# Fitting a minibinder to a grass serine protease

The site on this serine protease from the grass family (Poaceae) poses a mixed chemical problem. Nonpolar side chains on its strands lie among loops bearing charged groups and exposed backbone. A binder gains by burying nonpolar surface, but pays for any polar group that it takes away from water and leaves without a partner.

Target sequence: MVNYESITCDKVVLDNLYGEIAKSVVTIKRYNRTGLVNFATGFIIYATRSEVLVCTDHTVLKQGEDTYVYYSDGTARQAFEFIKRTPCGHAILLVSVQPGERRQYPVSFSTVQAKREEICMIARVNHDGDPGFMSGIVVAPSGKIMLRSGRVITRHEKKFALTCPHGRRGNVVAEGNLIGAAVFTLSGLVVGTIDSVVSGCFGLKFARHSSFFLDELNRMVHKELKKVSLSRGATPLSRGSKVVHVGSTSKRSHEGQTNVAAEKRAKYAAIRHRMEDWCGGSSW

Starting design, a helical minibinder of 89 residues: MDDYREVIVTMAKYLRSLMVQARGEMSEEAYNELIEFLDMIMEAETEEEAERVARKIKEFKEREGNEEARWHAENLEGLLNMMREYING

Here is the predicted structure of the unmutated complex.
Amino acid sequence: MVNYESITCDKVVLDNLYGEIAKSVVTIKRYNRTGLVNFATGFIIYATRSEVLVCTDHTVLKQGEDTYVYYSDGTARQAFEFIKRTPCGHAILLVSVQPGERRQYPVSFSTVQAKREEICMIARVNHDGDPGFMSGIVVAPSGKIMLRSGRVITRHEKKFALTCPHGRRGNVVAEGNLIGAAVFTLSGLVVGTIDSVVSGCFGLKFARHSSFFLDELNRMVHKELKKVSLSRGATPLSRGSKVVHVGSTSKRSHEGQTNVAAEKRAKYAAIRHRMEDWCGGSSW
Amino acid sequence: MDDYREVIVTMAKYLRSLMVQARGEMSEEAYNELIEFLDMIMEAETEEEAERVARKIKEFKEREGNEEARWHAENLEGLLNMMREYING
């Protein structure tokens, strides 16, 4: 109690940080024939002049429902499944870029695990569908913490826990929209993604460490981009039947970026990392 | 490796930093009360002690008109609930 070292969390610093990362954060809305049924948060991981890839939680997608991505400037685009679910529980959405559209900005990832007492920003969409952020502190970088009235908090080596102050209008609203949101360091790097929230424990949130899933994410994304590039370059070949099936509307936007995809694949090929059973745990 | 006490201590450090940052946005009296509440929360060892702090925070919120000060008091109530769970644990 005696000497709390200052854990500095300057509001101006947080507002300025959000101003920079918000352009990489999107609102995801899902519609059925009767209207809006759900919304969540995602973030941009890849962007070219022809296509954008958005990362979120796998639970955001549902077969037979239309999914739209809203960029930070309010522009909306229909999004399509690119990767349904990674082992860690992420889904990747594909968005076509129209001529003349503004450049989109992918996030950058941290390769360093979140540390206890580190201040982080959760860039998320609140209950009303409005973009914003919450700031929080890492309370368990990995380890066992109490989670509920069973007195045992399940530890996962590949996740960390953070908690946030109450929202100015209450935490319950904000907590309902956190799944799939990126957790940013104060340097603007994604250090994790939210995969669960514990009610009644001052808003404990659990996030997957980016250092554990980044290699898998990069490998899967580049593998899928390569399929699209090769299919376009080898259009006459019969093995393109699955690619033709996958490349309905959004495939047309991929046509100009084969070299960029190959370059990014080469950049990430040297990164190797194992993502294990806890990735599947995100299926909650 | 990590236990609930360490979680509570870490959150207390964060809430203290938020109150310090907001000191100029409330009266000095409100600020000093909020800091004292934090100390009382972290020193509580029994449910009786925690309940006394809860009443003091509730009374503070009832008389305090400053929105910033009230927000910090709400956060301290959250911290106290964590401490009560730990004490009763």

The structures here are computed rather than measured, so every effect on binding is a prediction too. Each mutant is made from, and compared with, the working design, meaning the best one so far. Mutations are always in the binder.

## The amino terminus and the central face

What follows from D3->T with Y4->L, at the start of helix 1? Binder D3 has no steady partner, and binder Y4 only grazes target M146 and I153.

The pair is predicted to strengthen binding and enters the working design. T3 makes little contact, but L4 lies against target I145 and L147 and forms a backbone hydrogen bond with target M146. Leucine may fit this nonpolar patch well enough to let the backbones meet, although neither mutation is tested alone.

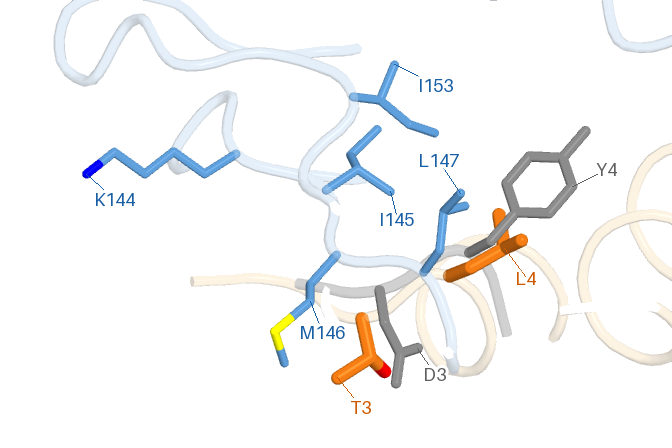
Y4->L and D3->T near target I145, M146 and L147, with old side chains gray, new ones orange and target residues blue. These views use one predicted model apiece and draw its polar contacts as dashes; some don't hold up in repeat predictions, and the text doesn't count them.

In helix 4, binder N81 just reaches target C201. How does N81->Y fare?

Predicted binding is essentially unchanged, and N81 stays. The tyrosine finds no lasting partner, so its extra surface probably goes unused.

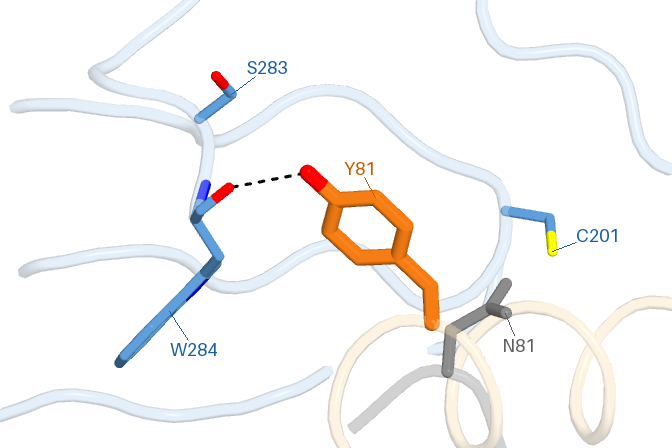
N81->Y with target C201, S283 and W284.

Binder T3 brushes target I145 and M146, while binder Y14 rests on target G136, I137 and P165 and hydrogen-bonds to the S135 backbone. What do T3->F and Y14->Q do together?

Predicted binding is greatly reduced, and both are dropped. F3 meets target A140, K144 and I145, and Q14 touches target I137 and hydrogen-bonds to T163. The binder shifts, and its L4 loses the backbone bond to target M146. Removing the central ring, adding bulk at position 3, or both could be responsible.

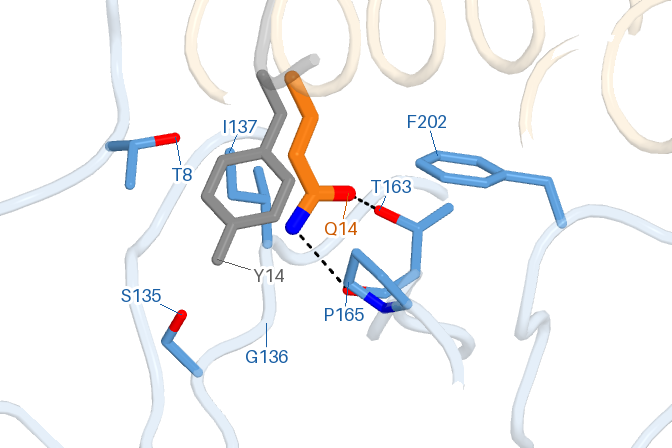
Y14->Q among target S135, G136, I137, T163 and P165.

Binder M11, in helix 1, sits against target T163 and F202. What is the effect of M11->Y?

It is predicted to be beneficial and is carried forward. Y11 contacts target T163 and C164, binder Y14 now reaches target I119, and binder N75 hydrogen-bonds to the backbone of target H166. A rigid ring may fill this space better than flexible methionine, helping to seat both helices.

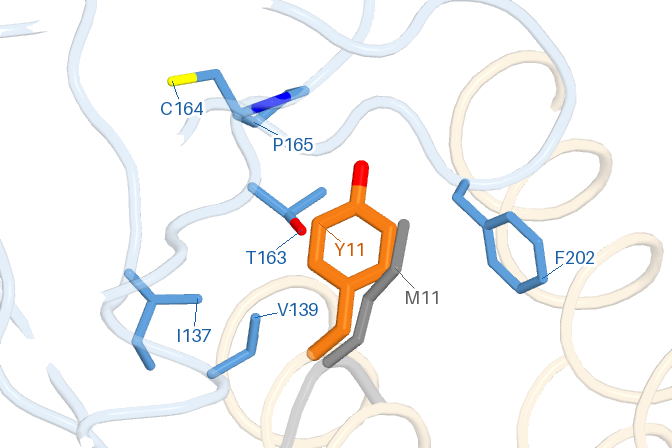
M11->Y beside target T163, C164 and F202.

## Helix 4 and the target's loops

Binder E74 makes only slight contact with target H166. Does shortening it through E74->D matter?

The mutation is predicted to be neutral and is not kept. D74 rests against target H166 and bonds to it through the binder backbone, while binder Q21 loses a hydrogen bond to target C9. The gain and loss may offset each other.

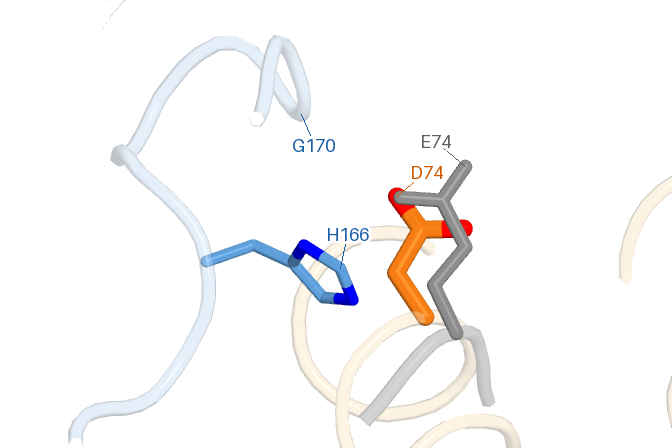
E74->D near target H166 and G170.

Near the end of helix 4, binder Y86 leans on target R148. What happens with Y86->D?

Predicted binding is improved, and D86 joins the working design. It still touches target R148, adding a salt bridge to its side chain and a hydrogen bond to its backbone. A carboxylate offers arginine the opposite charge that tyrosine lacks, which likely explains the gain, though contacts also change elsewhere.

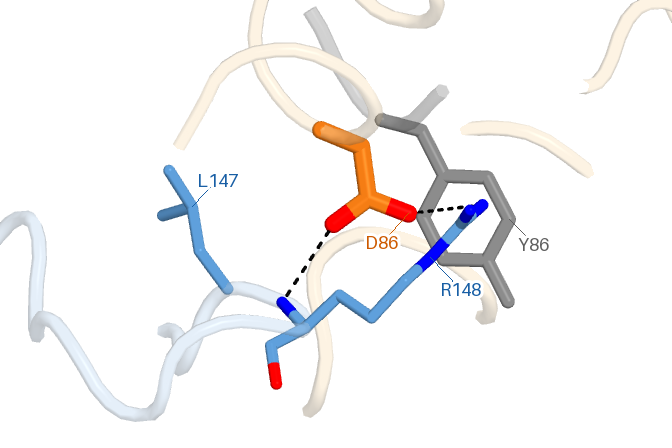
Y86->D with target L147 and R148.

## Helix 1 and the rim of the interface

Binder A12 lightly touches target Y4, as binder L15 does target P165. How do A12->I and L15->F affect the design?

Together they are predicted to weaken binding, so neither stays. F15 settles against target P165 and I12 gains little, while binder N81 and E85 lose contact with target C201 and F202, respectively. The added bulk may disturb how the helices sit, but the two effects cannot be separated.

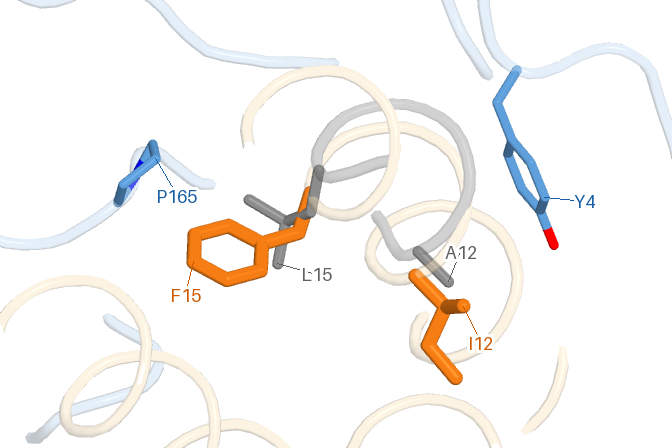
L15->F and A12->I with target Y4 and P165.

Binder D2 forms a salt bridge with target R116, hydrogen-bonds to S142, touches A140 and P141, and pairs its backbone with K144 and M146. Binder L4 lies on target I145 and L147. What comes of D2->T with L4->F?

Predicted binding is about the same, and the working design stands. T2 keeps the backbone pairing but loses the salt bridge and the bonds to target S142, while F4 additionally reaches target F202. Extra nonpolar contact may compensate for the lost polar bonds, or both changes may matter little.

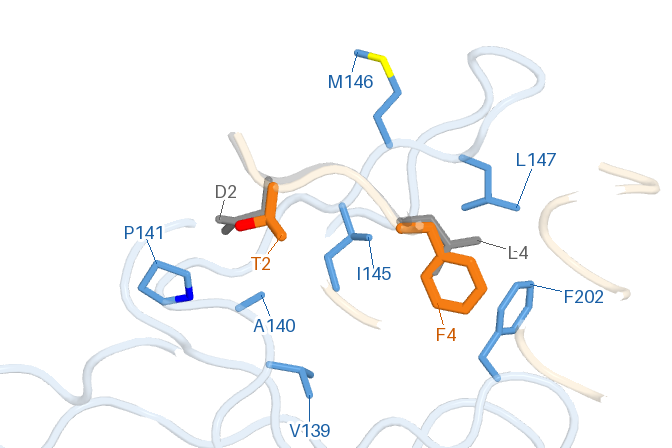
D2->T and L4->F near target A140, I145, L147 and F202.

Binder N81 now rests against target C201. What does N81->I change?

It is predicted to be neutral and is set aside. Isoleucine only skims target F202. As with tyrosine, the position seems too peripheral to reward a more hydrophobic side chain.

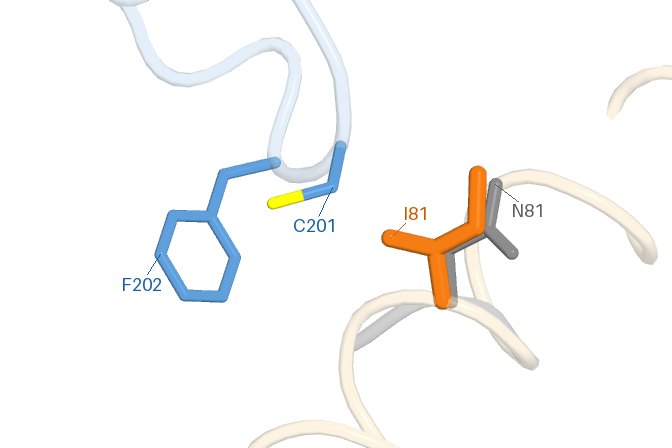
N81->I beside target C201 and F202.

In helix 1, binder E6 lies along target R116 and forms a salt bridge with it. How does E6->W turn out?

Predicted binding is effectively unchanged, and E6 remains. Tryptophan gives up the salt bridge and makes only glancing contact with target R116 and V139. This charge pair appears dispensable, perhaps because binder D2 also pairs with that arginine.

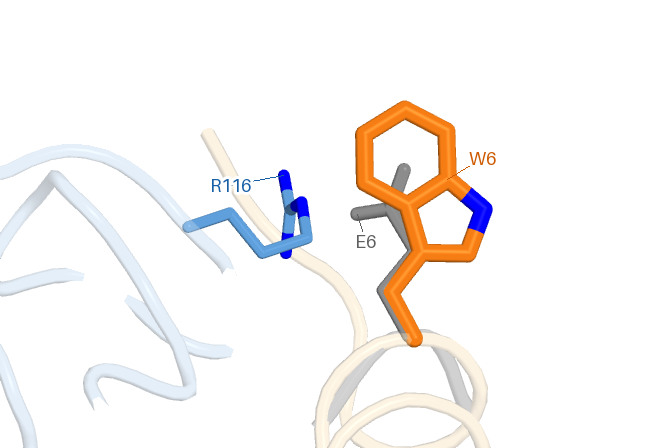
E6->W with target R116.

Binder E85, in helix 4, contacts target C201 and F202. What results from E85->W?

The exchange is predicted to be neutral and is not adopted. W85 lies against target I153 and F202. These are suitable nonpolar partners, so the contacts do not explain the lack of gain.

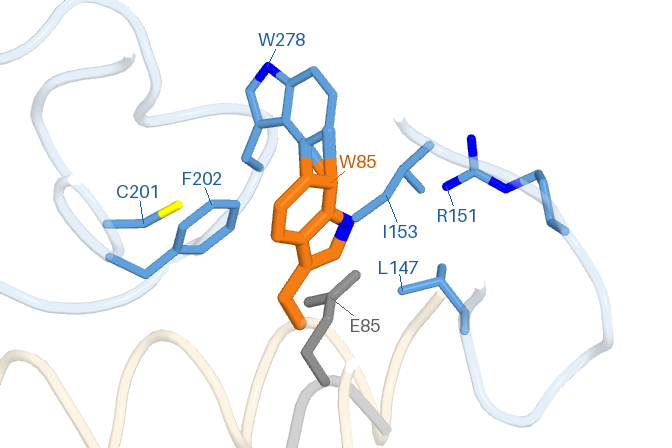
E85->W near target I153, C201 and F202.

Binder D2 has its salt bridge to target R116 and hydrogen bonds to target S142. What if D2->E lengthens the side chain?

Predicted binding stays about level, so D2 is retained. Glutamate preserves the salt bridge and backbone pairing, and touches target S142 without hydrogen-bonding to it. Either acid seems to serve, suggesting that the serine bonds are not essential.

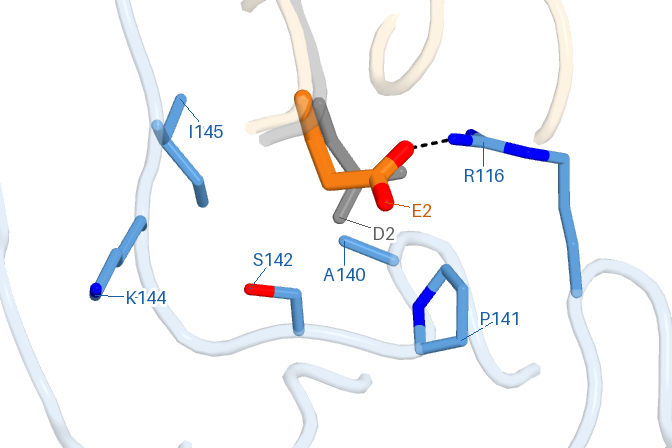
D2->E with target R116, A140, P141 and S142.

D2->V replaces that same partner of target R116, while M82->L replaces a helix 4 methionine lying on target T163 and F202. How does this mutant compare?

It is predicted to be deleterious and is discarded. V2 keeps the backbone pairing but loses the polar links to target R116 and S142, and L82 reaches only target F202. Either loss could contribute. The earlier threonine mutant loses the same polar links with no net cost, so valine cannot simply be blamed.

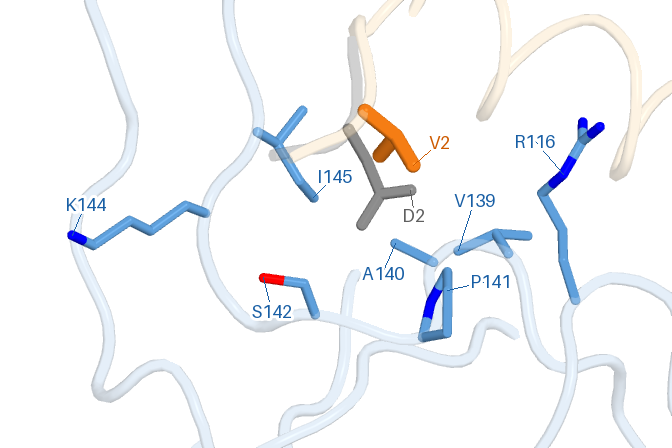
D2->V with target R116, A140, S142 and K144.

## The central face and the carboxyl terminus

Binder Y11 sits against target T163. What does Y11->V do?

This mutation is predicted to weaken binding, and tyrosine stays. Valine touches target F202 instead, binder Y14 loses target I119, and binder N75 loses its bond to target H166. Both lost contacts appear with M11->Y, supporting the inference that a large ring here helps position other interface residues.

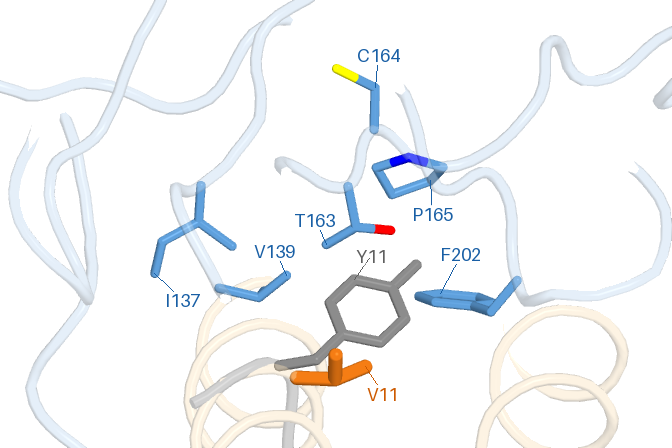
Y11->V among target T163, C164, P165 and F202.

Binder Y14 now contacts target I7, I119, G136, I137 and P165, and binder E68 in helix 4 forms a salt bridge with target R168. What is the outcome of Y14->F with E68->Y?

Predicted binding is reduced, and neither is kept. F14 loses target I7 and I119, while Y68 rests on target R168 without pairing charges. The missing hydroxyl, the missing salt bridge, or both may account for the decline.

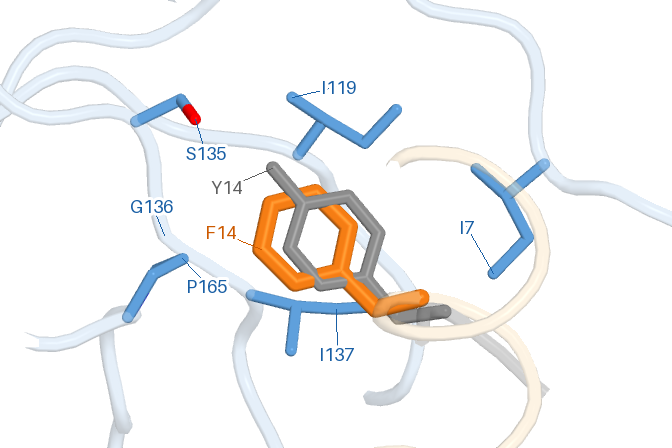
Y14->F near target I7, I119, G136, I137 and P165.

The binder's terminal G89 hydrogen-bonds through its backbone to target R151. Does G89->D make a difference?

It is predicted to be neutral, and glycine stays. D89 touches target L147 and hydrogen-bonds to target R148 and S149, but binder D86 loses its bond to the backbone of that arginine. The two acids may compete for the same loop.

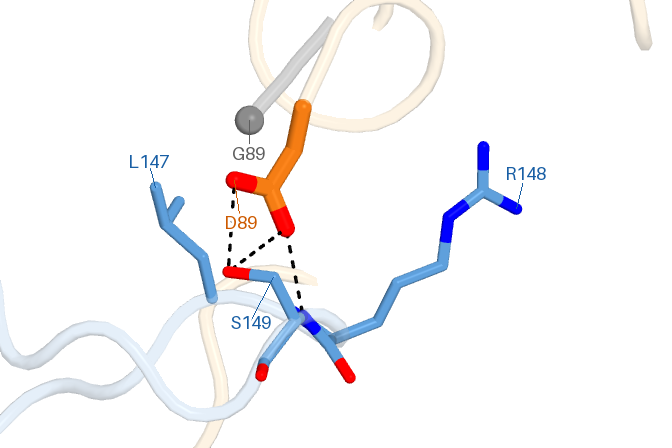
G89->D beside target L147, R148 and S149.

## The interface as a whole

The best design carries D3->T, Y4->L, M11->Y and Y86->D, and its predicted binding is greatly improved over the start, with a confidently modeled interface.

Its sequence: MDTLREVIVTYAKYLRSLMVQARGEMSEEAYNELIEFLDMIMEAETEEEAERVARKIKEFKEREGNEEARWHAENLEGLLNMMREDING

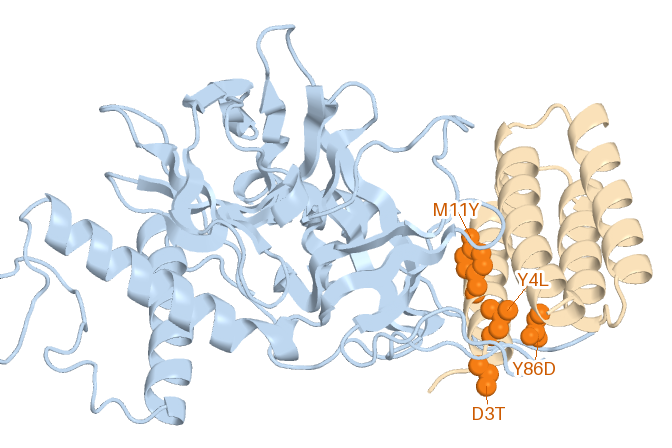
The whole final complex, with the target pale blue, the binder pale orange and side chains that differ from the start as orange spheres.

At the center, the predictions favor tyrosine at binder position 11, against target T163, over methionine or valine. They also support keeping binder Y14 across target I119, I137 and P165, although it is only replaced alongside other mutations.

At one end, they favor a nonpolar residue such as leucine at binder position 4, against target I145 and L147, with backbone pairing to target K144 and M146. Either acid at binder position 2 suits target R116. At the other end, they favor aspartate at binder position 86, facing target R148. Binder T10, K13, W71 and N75 also contribute modeled contacts, but go untested.

The predictions argue against shrinking the central tyrosines, enlarging binder positions 12 and 15 together, or accepting the paired mutations that remove binder E68 or M82. The substitutions tried at binder positions 6, 74, 81, 85 and 89 bring no predicted gain. A new contact is best judged together with whatever it displaces elsewhere.